The site on this streptococcal RelE/ParE family toxin, part of a type II toxin-antitoxin system, posed a mixed chemical problem. Hydrophobic side chains from helices and strands lay beside several carboxylates and a lysine, so a binder had to cover greasy surface without stranding charges away from water.

Target sequence: MDRYKVELAPEVFEQIQSIKNYITVVLQSLVNADRTVERIFDDLERLELFPERGFDADEKVGVQLSKHVKSRGISISKGSYLAFYTIKEDEKLVYVTHLVSSKSDYASLFKL

Starting nanobody: EVQLVESGGGLVQAGGSLRLSCVASGIDFPKNWMAWYRQPPGNERDWVATILRRFTFYADSVKGRFTVSRDNAKNTLYLQMNSLEPEDTATYYCWDDQNSIWGQGTLVTVSS

Predicted structure:
């Protein structure tokens, strides 16, 4: 079974920290913060196998996100977030570029 | 009880290498968000590197020279520091984010 290396952009790490801080401080639930972060990493790690299972990110957003590599997306943490990623097949590399709330206007982030 | 004990610090010439260790007890090592910070003399504590499961992140000042890793069987976090510079002189601290605890620190002095 082919395994891909999964790497995260710095912006994704910052977003995970922001999510954890929000649940901890604003919602006052360290337990739910830890569980949410755990689910996020569990779901991102599953991209090591079958990363092609994600949806077409360009279609979801309405623009071409990358000229050179496949852009895919998955729903994570029970549908609370979307992760967008690219696949470099020749390197067996999945690079996670964005983590956004599924309820946000994330399509506008990519439009000029 | 959760405890973190750093070791491996010392005096080293510029261009040299050191490997720091942080032995942890009372934590679930594979799931923990752990980090290295450093406090230069007379300055605030600065982030150096983070490990989250298998994902690693680095401050720009150490990227390419430092490597964070861990051995889950030994409950030990490592920081391999190569190509050391006098600006790397600091007390280095291990941090466990889940339990919000610091180690005691280990002093690294890099002479020119």
């Amino acid at each position: 079974m082919d395994r891909y290396k999964v790497e995260l952009a710095p912006e994704v790490f910052e977003q995970i920290q922001s999510i954890k801080n929000y649940i901890t401080v604003v919602l006052q639930s360290l337990v739910n913060a830890d569980r949410t972060v755990e689910r996020i990493f569990d779901d991102l790690e599953r991209l090591e196998l079958f990363p092609e299972r994600g949806f077409d990110a360009d279609e979801k957003v309405g623009v071409q996100l990358s000229k050179h590599v496949k852009s895919r997306g998955i729903s994570i943490s029970k549908g609370s977030y979307l992760a967008f990623y690219t696949i470099k097949e020749d390197e067996k590399l999945v690079y996670v570029t964005h983590l956004v709330s599924s309820k946000s206007d994330y399509a506008s982030l990519f439009k000029l | 009880e959760v405890q973190l004990v750093e070791s491996g610090g010392g005096l080293v010439q510029a261009g040299g290498s050191l490997r720091l260790s942080c032995v942890a007890s009372g934590i679930d090592f594979p799931k923990n968000w752990m980090a290295w910070y450093r406090q230069p003399p007379g300055n605030e504590r600065d982030w150096v590197a983070t490990i989250l499961r298998r994902f690693t992140f680095y401050a720009d000042s150490v990227k390419g020279r430092f490597t964070v890793s861990r051995d889950n069987a030994k409950n030990t976090l490592y920081l391999q520091m190569n190509s050391l510079e006098p600006e790397d002189t600091a007390t280095y601290y291990c941090w466990d984010d889940q339990n919000s605890i610091w180690g005691q620190g280990t002093l690294v002095t890099v002479s020119s």

Numbering ran sequentially along each chain, not by an antibody scheme. All structures and effects came from a computational model, and none was confirmed by experiment. Each step was made from, and compared with, the best design so far, called the reference.

The nanobody mutations Thr50→Ser/Asp97→Asn left the modelled interface about level, and the start remained the reference. Thr50 in CDR2 had rested on target Phe13, while Asp97 in CDR3 had formed a salt bridge with target Lys20. That charge seemed dispensable, although the variant's placement was uncertain.

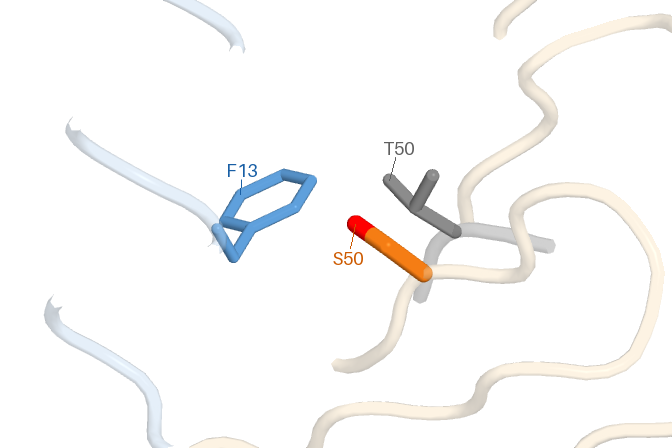
Thr50→Ser is shown by target Phe13, with the old side chain gray, the new one orange and the target blue. Here and below, any dashes link polar atoms that lie close in one sampled model; a bond that most other predictions lack is treated as absent in the text.

With Leu52→Phe/Phe55→Pro in CDR2, the modelled interface deteriorated. Leu52 had touched target Phe13 and Phe41, and Phe55 had covered target Val6, Leu8, Phe41 and Glu45. No reliable pose emerged, but proline may have uncovered that patch, or the new ring may have crowded its neighbours.

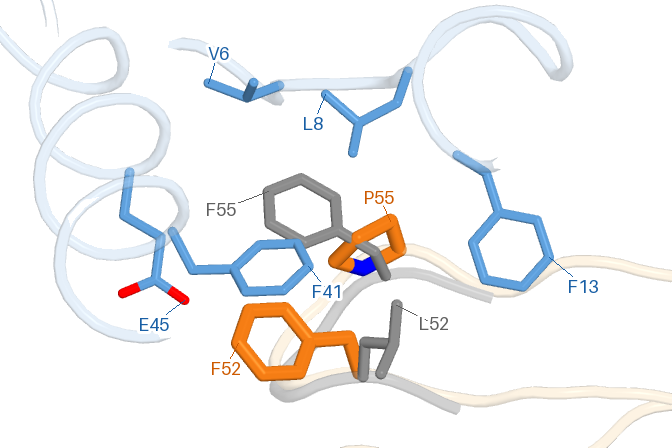
Leu52→Phe/Phe55→Pro is laid onto the reference pose by target Val6, Leu8, Phe13 and Phe41.

Thr50→Val/Arg53→Leu was expected to hurt. Arg53 in CDR2 had lain against target Phe41 and formed salt bridges with target Asp42 and Glu45. Leucine could offer no charge and valine lacked threonine's hydroxyl, though the new contacts were unresolved.

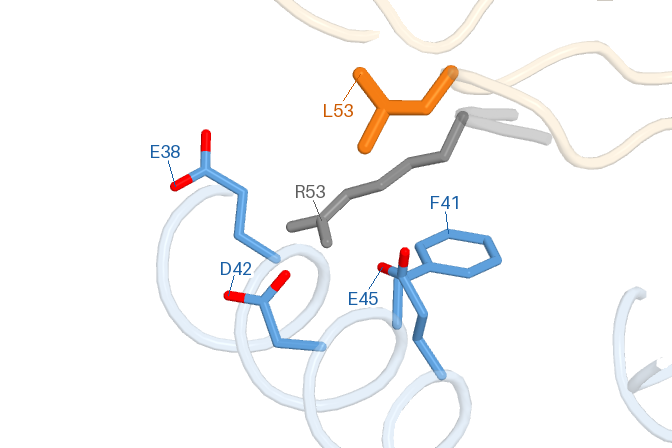
Arg53→Leu appears with target Glu38, Phe41, Asp42 and Glu45.

The modelled interface deteriorated after Lys31→Thr/Phe57→Asn. Lys31 in CDR1 had no consistent partner, whereas Phe57 in CDR2 had met target Leu8 and Phe13. Without a dependable pose, neither mutation could be singled out.

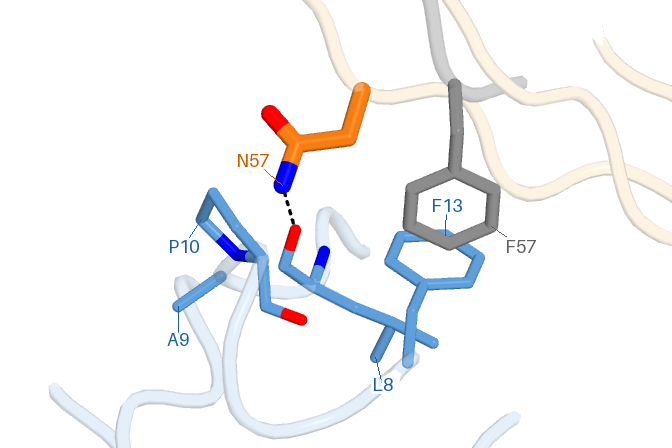
Phe57→Asn is drawn beside target Leu8, Pro10 and Phe13.

With Arg54→Tyr/Gln98→Asn, the modelled interface improved, and this variant became the reference. In CDR2, Tyr54 traded a salt bridge to target Glu48 for a hydrogen bond, and lay against both that residue and target Glu45. Its ring plausibly suited the glutamates' carbon stems. In CDR3, Asn98 grazed target Asp34, where glutamine had made no lasting contact. The binder's Leu52 lost touch with target Phe13.

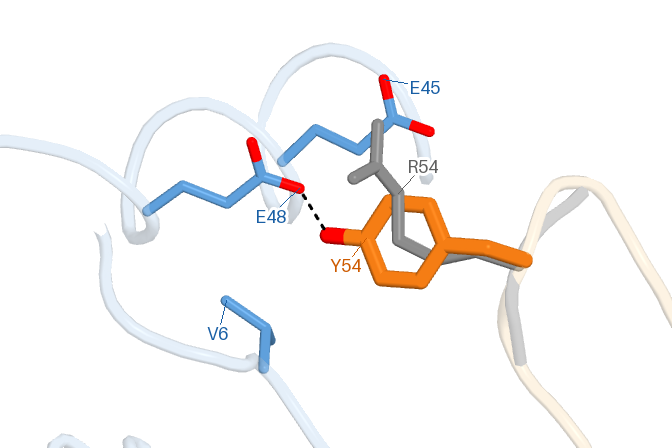
Arg54→Tyr is shown with target Val6, Glu45 and Glu48.

The next step, Tyr54→Asp/Asp97→Ser, was expected to hurt. It removed the ring lying on target Glu45 and Glu48 and the charge paired with target Lys20. Repulsion between Asp54 and the glutamates was plausible, but the variant could not be placed reliably.

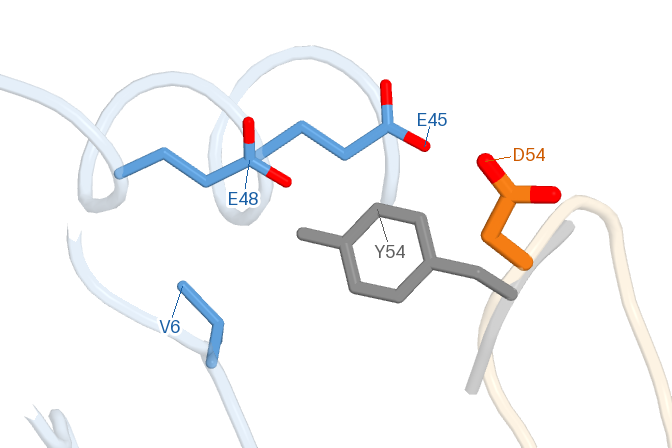
Tyr54→Asp is shown with target Val6, Glu45 and Glu48.

Leu52→Thr/Tyr54→Val made the modelled interface deteriorate sharply. Threonine offered target Phe41 less hydrophobic surface than leucine had, and valine could not reproduce the hydrogen bond to target Glu48. The pose was uncertain, and either loss might have mattered.

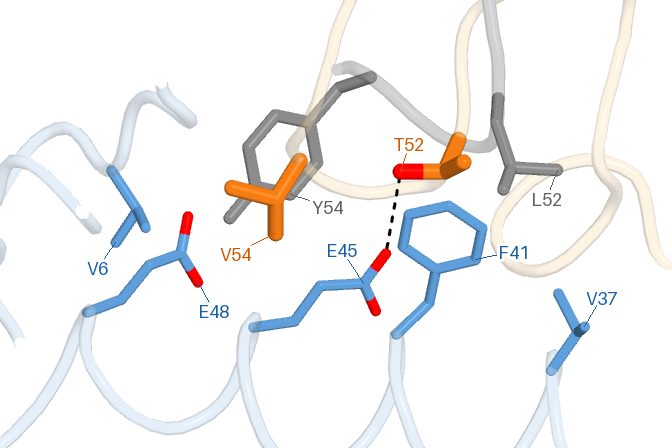
Leu52→Thr/Tyr54→Val appears among target Val37, Phe41, Glu45 and Glu48.

Leu52→Ile/Ser100→Leu was expected to help, and both mutations joined the reference. Ile52 leaned on target Phe41 as leucine had, and position 100 in CDR3 had no consistent partner before or after. The contacts did not explain the gain.

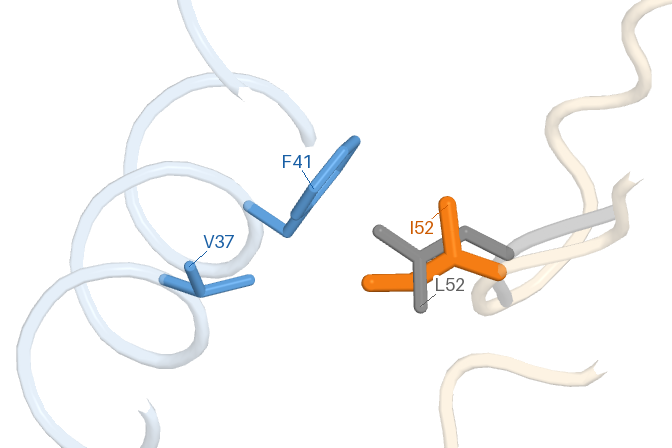
Leu52→Ile is drawn beside target Val37 and Phe41.

After Arg53→Asn/Phe57→Ile, the modelled interface deteriorated greatly. Asn53 reached target Asp42 and Glu45 through hydrogen bonds instead of salt bridges, and gave up arginine's contacts with target Phe41 and the Glu38 backbone. Ile57 kept target Phe13 but exchanged Leu8 for Pro10. The binder's Trp33, Trp47 and Thr50 all left Phe13. New contacts from binder Lys31 to target Glu38 and Asp42, and from Trp33 to target Phe41, apparently did not compensate.

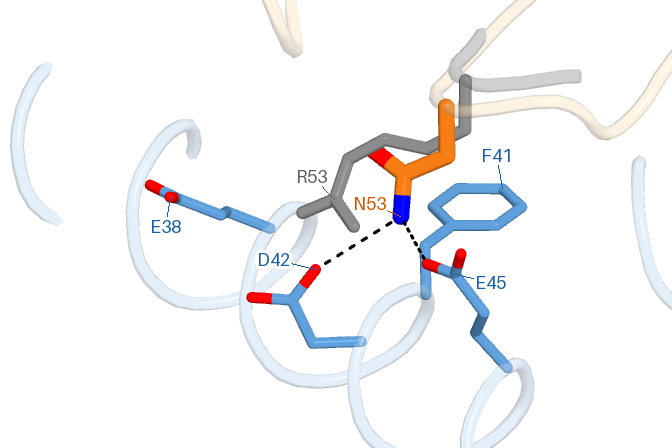
Arg53→Asn appears with target Glu38, Phe41, Asp42 and Glu45.

Arg53→Asp/Tyr54→Asp was expected to hurt severely. Two carboxylates replaced the binder's partners for target Asp42, Glu45 and Glu48. Charge repulsion was the natural inference, though no trustworthy pose supported it.

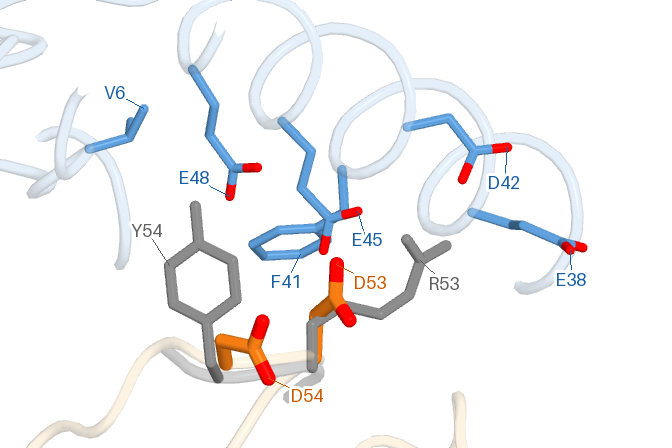
Arg53→Asp/Tyr54→Asp is laid onto the reference pose near target Asp42, Glu45 and Glu48.

The modelled interface deteriorated markedly with Phe55→Leu/Asp97→Leu. Phe55 had spanned the target patch around Val6, Leu8 and Phe41, and Asp97 had held target Lys20 by a salt bridge and a backbone hydrogen bond. The new arrangement was unclear, but leucine may have been too small at the first position and too nonpolar at the second.

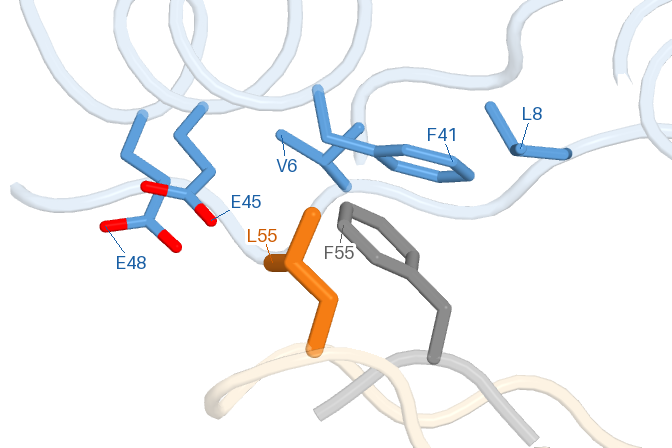
Phe55→Leu is shown with target Val6, Leu8, Phe41 and Glu45.

Arg53→Lys/Phe55→Leu was expected to hurt greatly. Both mutations preserved chemical class, yet the variant found no convincing placement. Lysine perhaps could not match arginine's several bonds to the target's acidic helix, or leucine the ring's broad coverage of the hydrophobic patch.

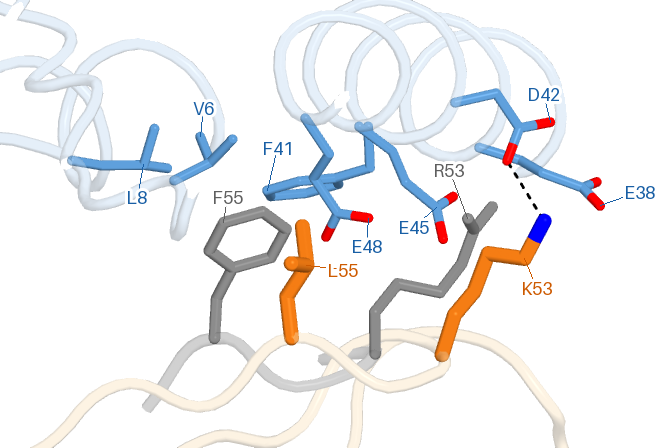
Arg53→Lys/Phe55→Leu appears among target Leu8, Glu38, Phe41, Asp42 and Glu45.

With Phe55→Glu/Leu100→Ile, the modelled interface deteriorated steeply. Leu100 had lacked a regular partner, so suspicion fell on putting a charge where Phe55 had met the target's hydrophobic patch and Glu45. The pose was too doubtful to check this.

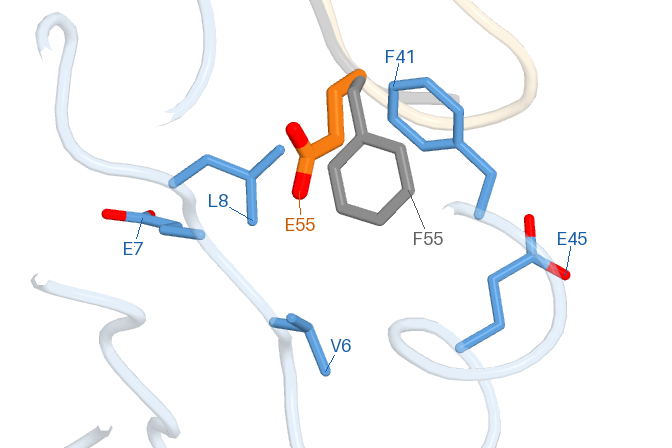
Phe55→Glu is laid onto the reference pose by target Val6, Leu8, Phe41 and Glu45.

After Phe57→Asp/Asp97→Asn, the modelled interface improved greatly, and the variant became the reference. Asp57 lay against target Pro10 and Phe13, leaving Leu8. Asn97 lost the salt bridge to target Lys20, kept the backbone hydrogen bond and added a hydrogen bond to target Gln17. Elsewhere in the binder, Trp33 moved from target Phe13 to Phe41, Trp47 left Phe13, Phe55 reached it, and Asn98 hydrogen-bonded to target Asp34.

This wider resettling may have produced the gain, but neither mutation could take sole credit. Asn97 had appeared earlier in a neutral pair, and Ile57 had touched the same residues as Asp57 in a strongly unfavourable one.

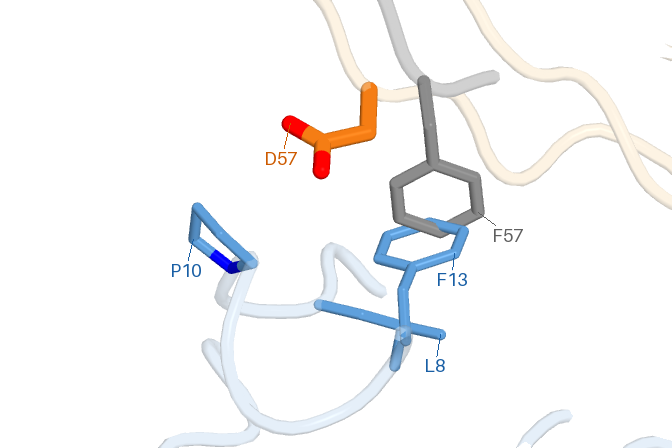
Phe57→Asp is drawn beside target Leu8, Pro10 and Phe13.

Arg53→Asn/Thr56→Ile was expected to hurt. Asn53 again replaced salt bridges to target Asp42 and Glu45 with hydrogen bonds, and lost target Phe41 and the Glu38 backbone. Position 56 in CDR2 only brushed target Phe13 either way, while binder Phe55 gained target Leu44. Losing arginine seemed the likelier cause.

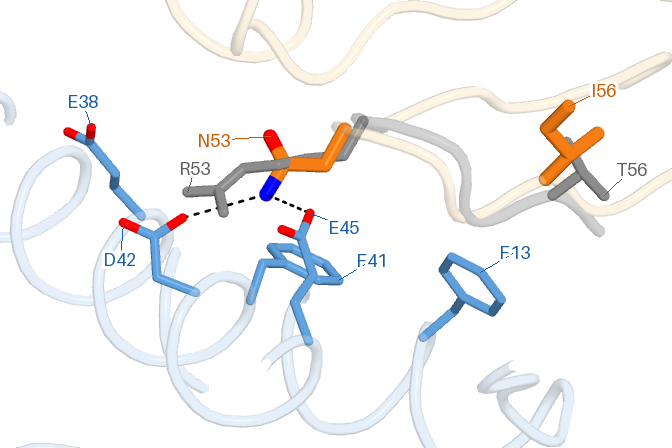
Arg53→Asn/Thr56→Ile appears with target Phe13, Phe41, Asp42 and Glu45.

Tyr54→Met/Phe55→Asp made the modelled interface deteriorate severely. The mutations removed the hydroxyl available to target Glu48 and the ring that touched target Val6, Leu8, Phe13 and Phe41. No firm pose emerged, but burying aspartate there would probably have been costly.

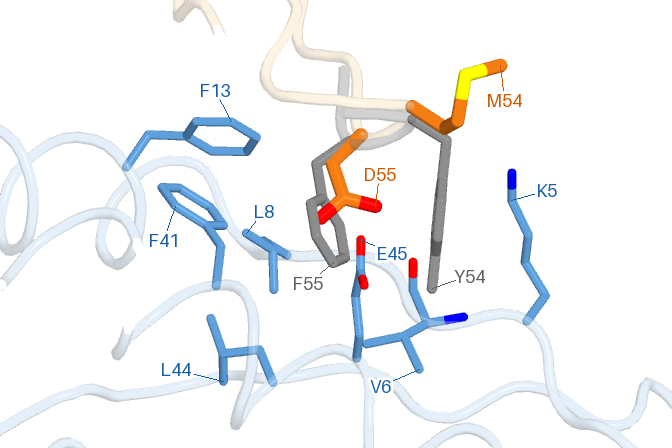
Tyr54→Met/Phe55→Asp is laid onto the reference pose by target Val6, Leu8, Phe13, Phe41 and Glu45.

Thr50→Lys/Leu100→Val was expected to hurt greatly. Lys50 still met target Phe13, now joined by binder Ile52, while Val100 lost leucine's faint contact with target Lys20. Binder Arg53 lost its hydrogen bond to the target Glu38 backbone and its packing against Glu45, and Asn97 its backbone bond to target Lys20. A long, charged side chain at position 50 may have disturbed the surrounding fit.

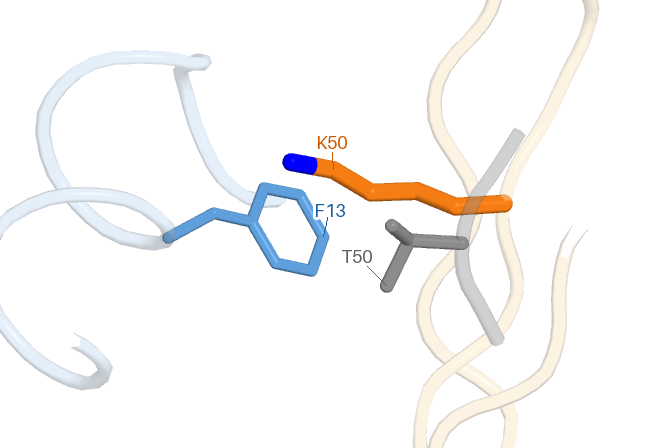
Thr50→Lys is shown beside target Phe13.

The best design overall carried Leu52→Ile/Arg54→Tyr/Phe57→Asp/Asp97→Asn/Gln98→Asn/Ser100→Leu. Its modelled interface was far better than the starting one and was predicted with confidence.

Final nanobody: EVQLVESGGGLVQAGGSLRLSCVASGIDFPKNWMAWYRQPPGNERDWVATIIRYFTDYADSVKGRFTVSRDNAKNTLYLQMNSLEPEDTATYYCWDNNNLIWGQGTLVTVSS

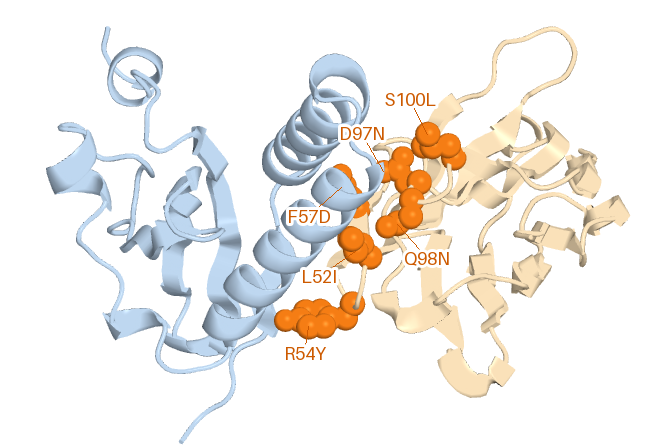
The whole complex shows the target in pale blue and the binder in pale orange, with side chains that differ from the start as orange spheres.

The predictions favoured a hydrophobic centre with polar partners around it. Binder Phe55 covered target Val6, Leu8, Phe13 and Phe41, while Trp33 in CDR1, never varied, lay across target Ile16, Gln17, Lys20, Val37 and Phe41. A compact Thr50 and an aliphatic Ile52 completed the binder's centre. Along the target's acidic edge, the preferred residues combined packing with polar bonds: Arg53 for Asp42 and Glu45, and Tyr54 for Glu48. Binder Lys31 added a salt bridge to target Glu38. Asn97 and Asn98 supplied neutral hydrogen bonds, and Asp57 was favoured in the company of Asn97.

Because the mutations came in pairs, lessons about single positions remained inferences. Within that limit, the predictions argued against replacing the binder's Arg53, even with lysine, giving up the rings at 54 and 55, placing acids at 53 to 55, or putting a long, charged side chain at 50.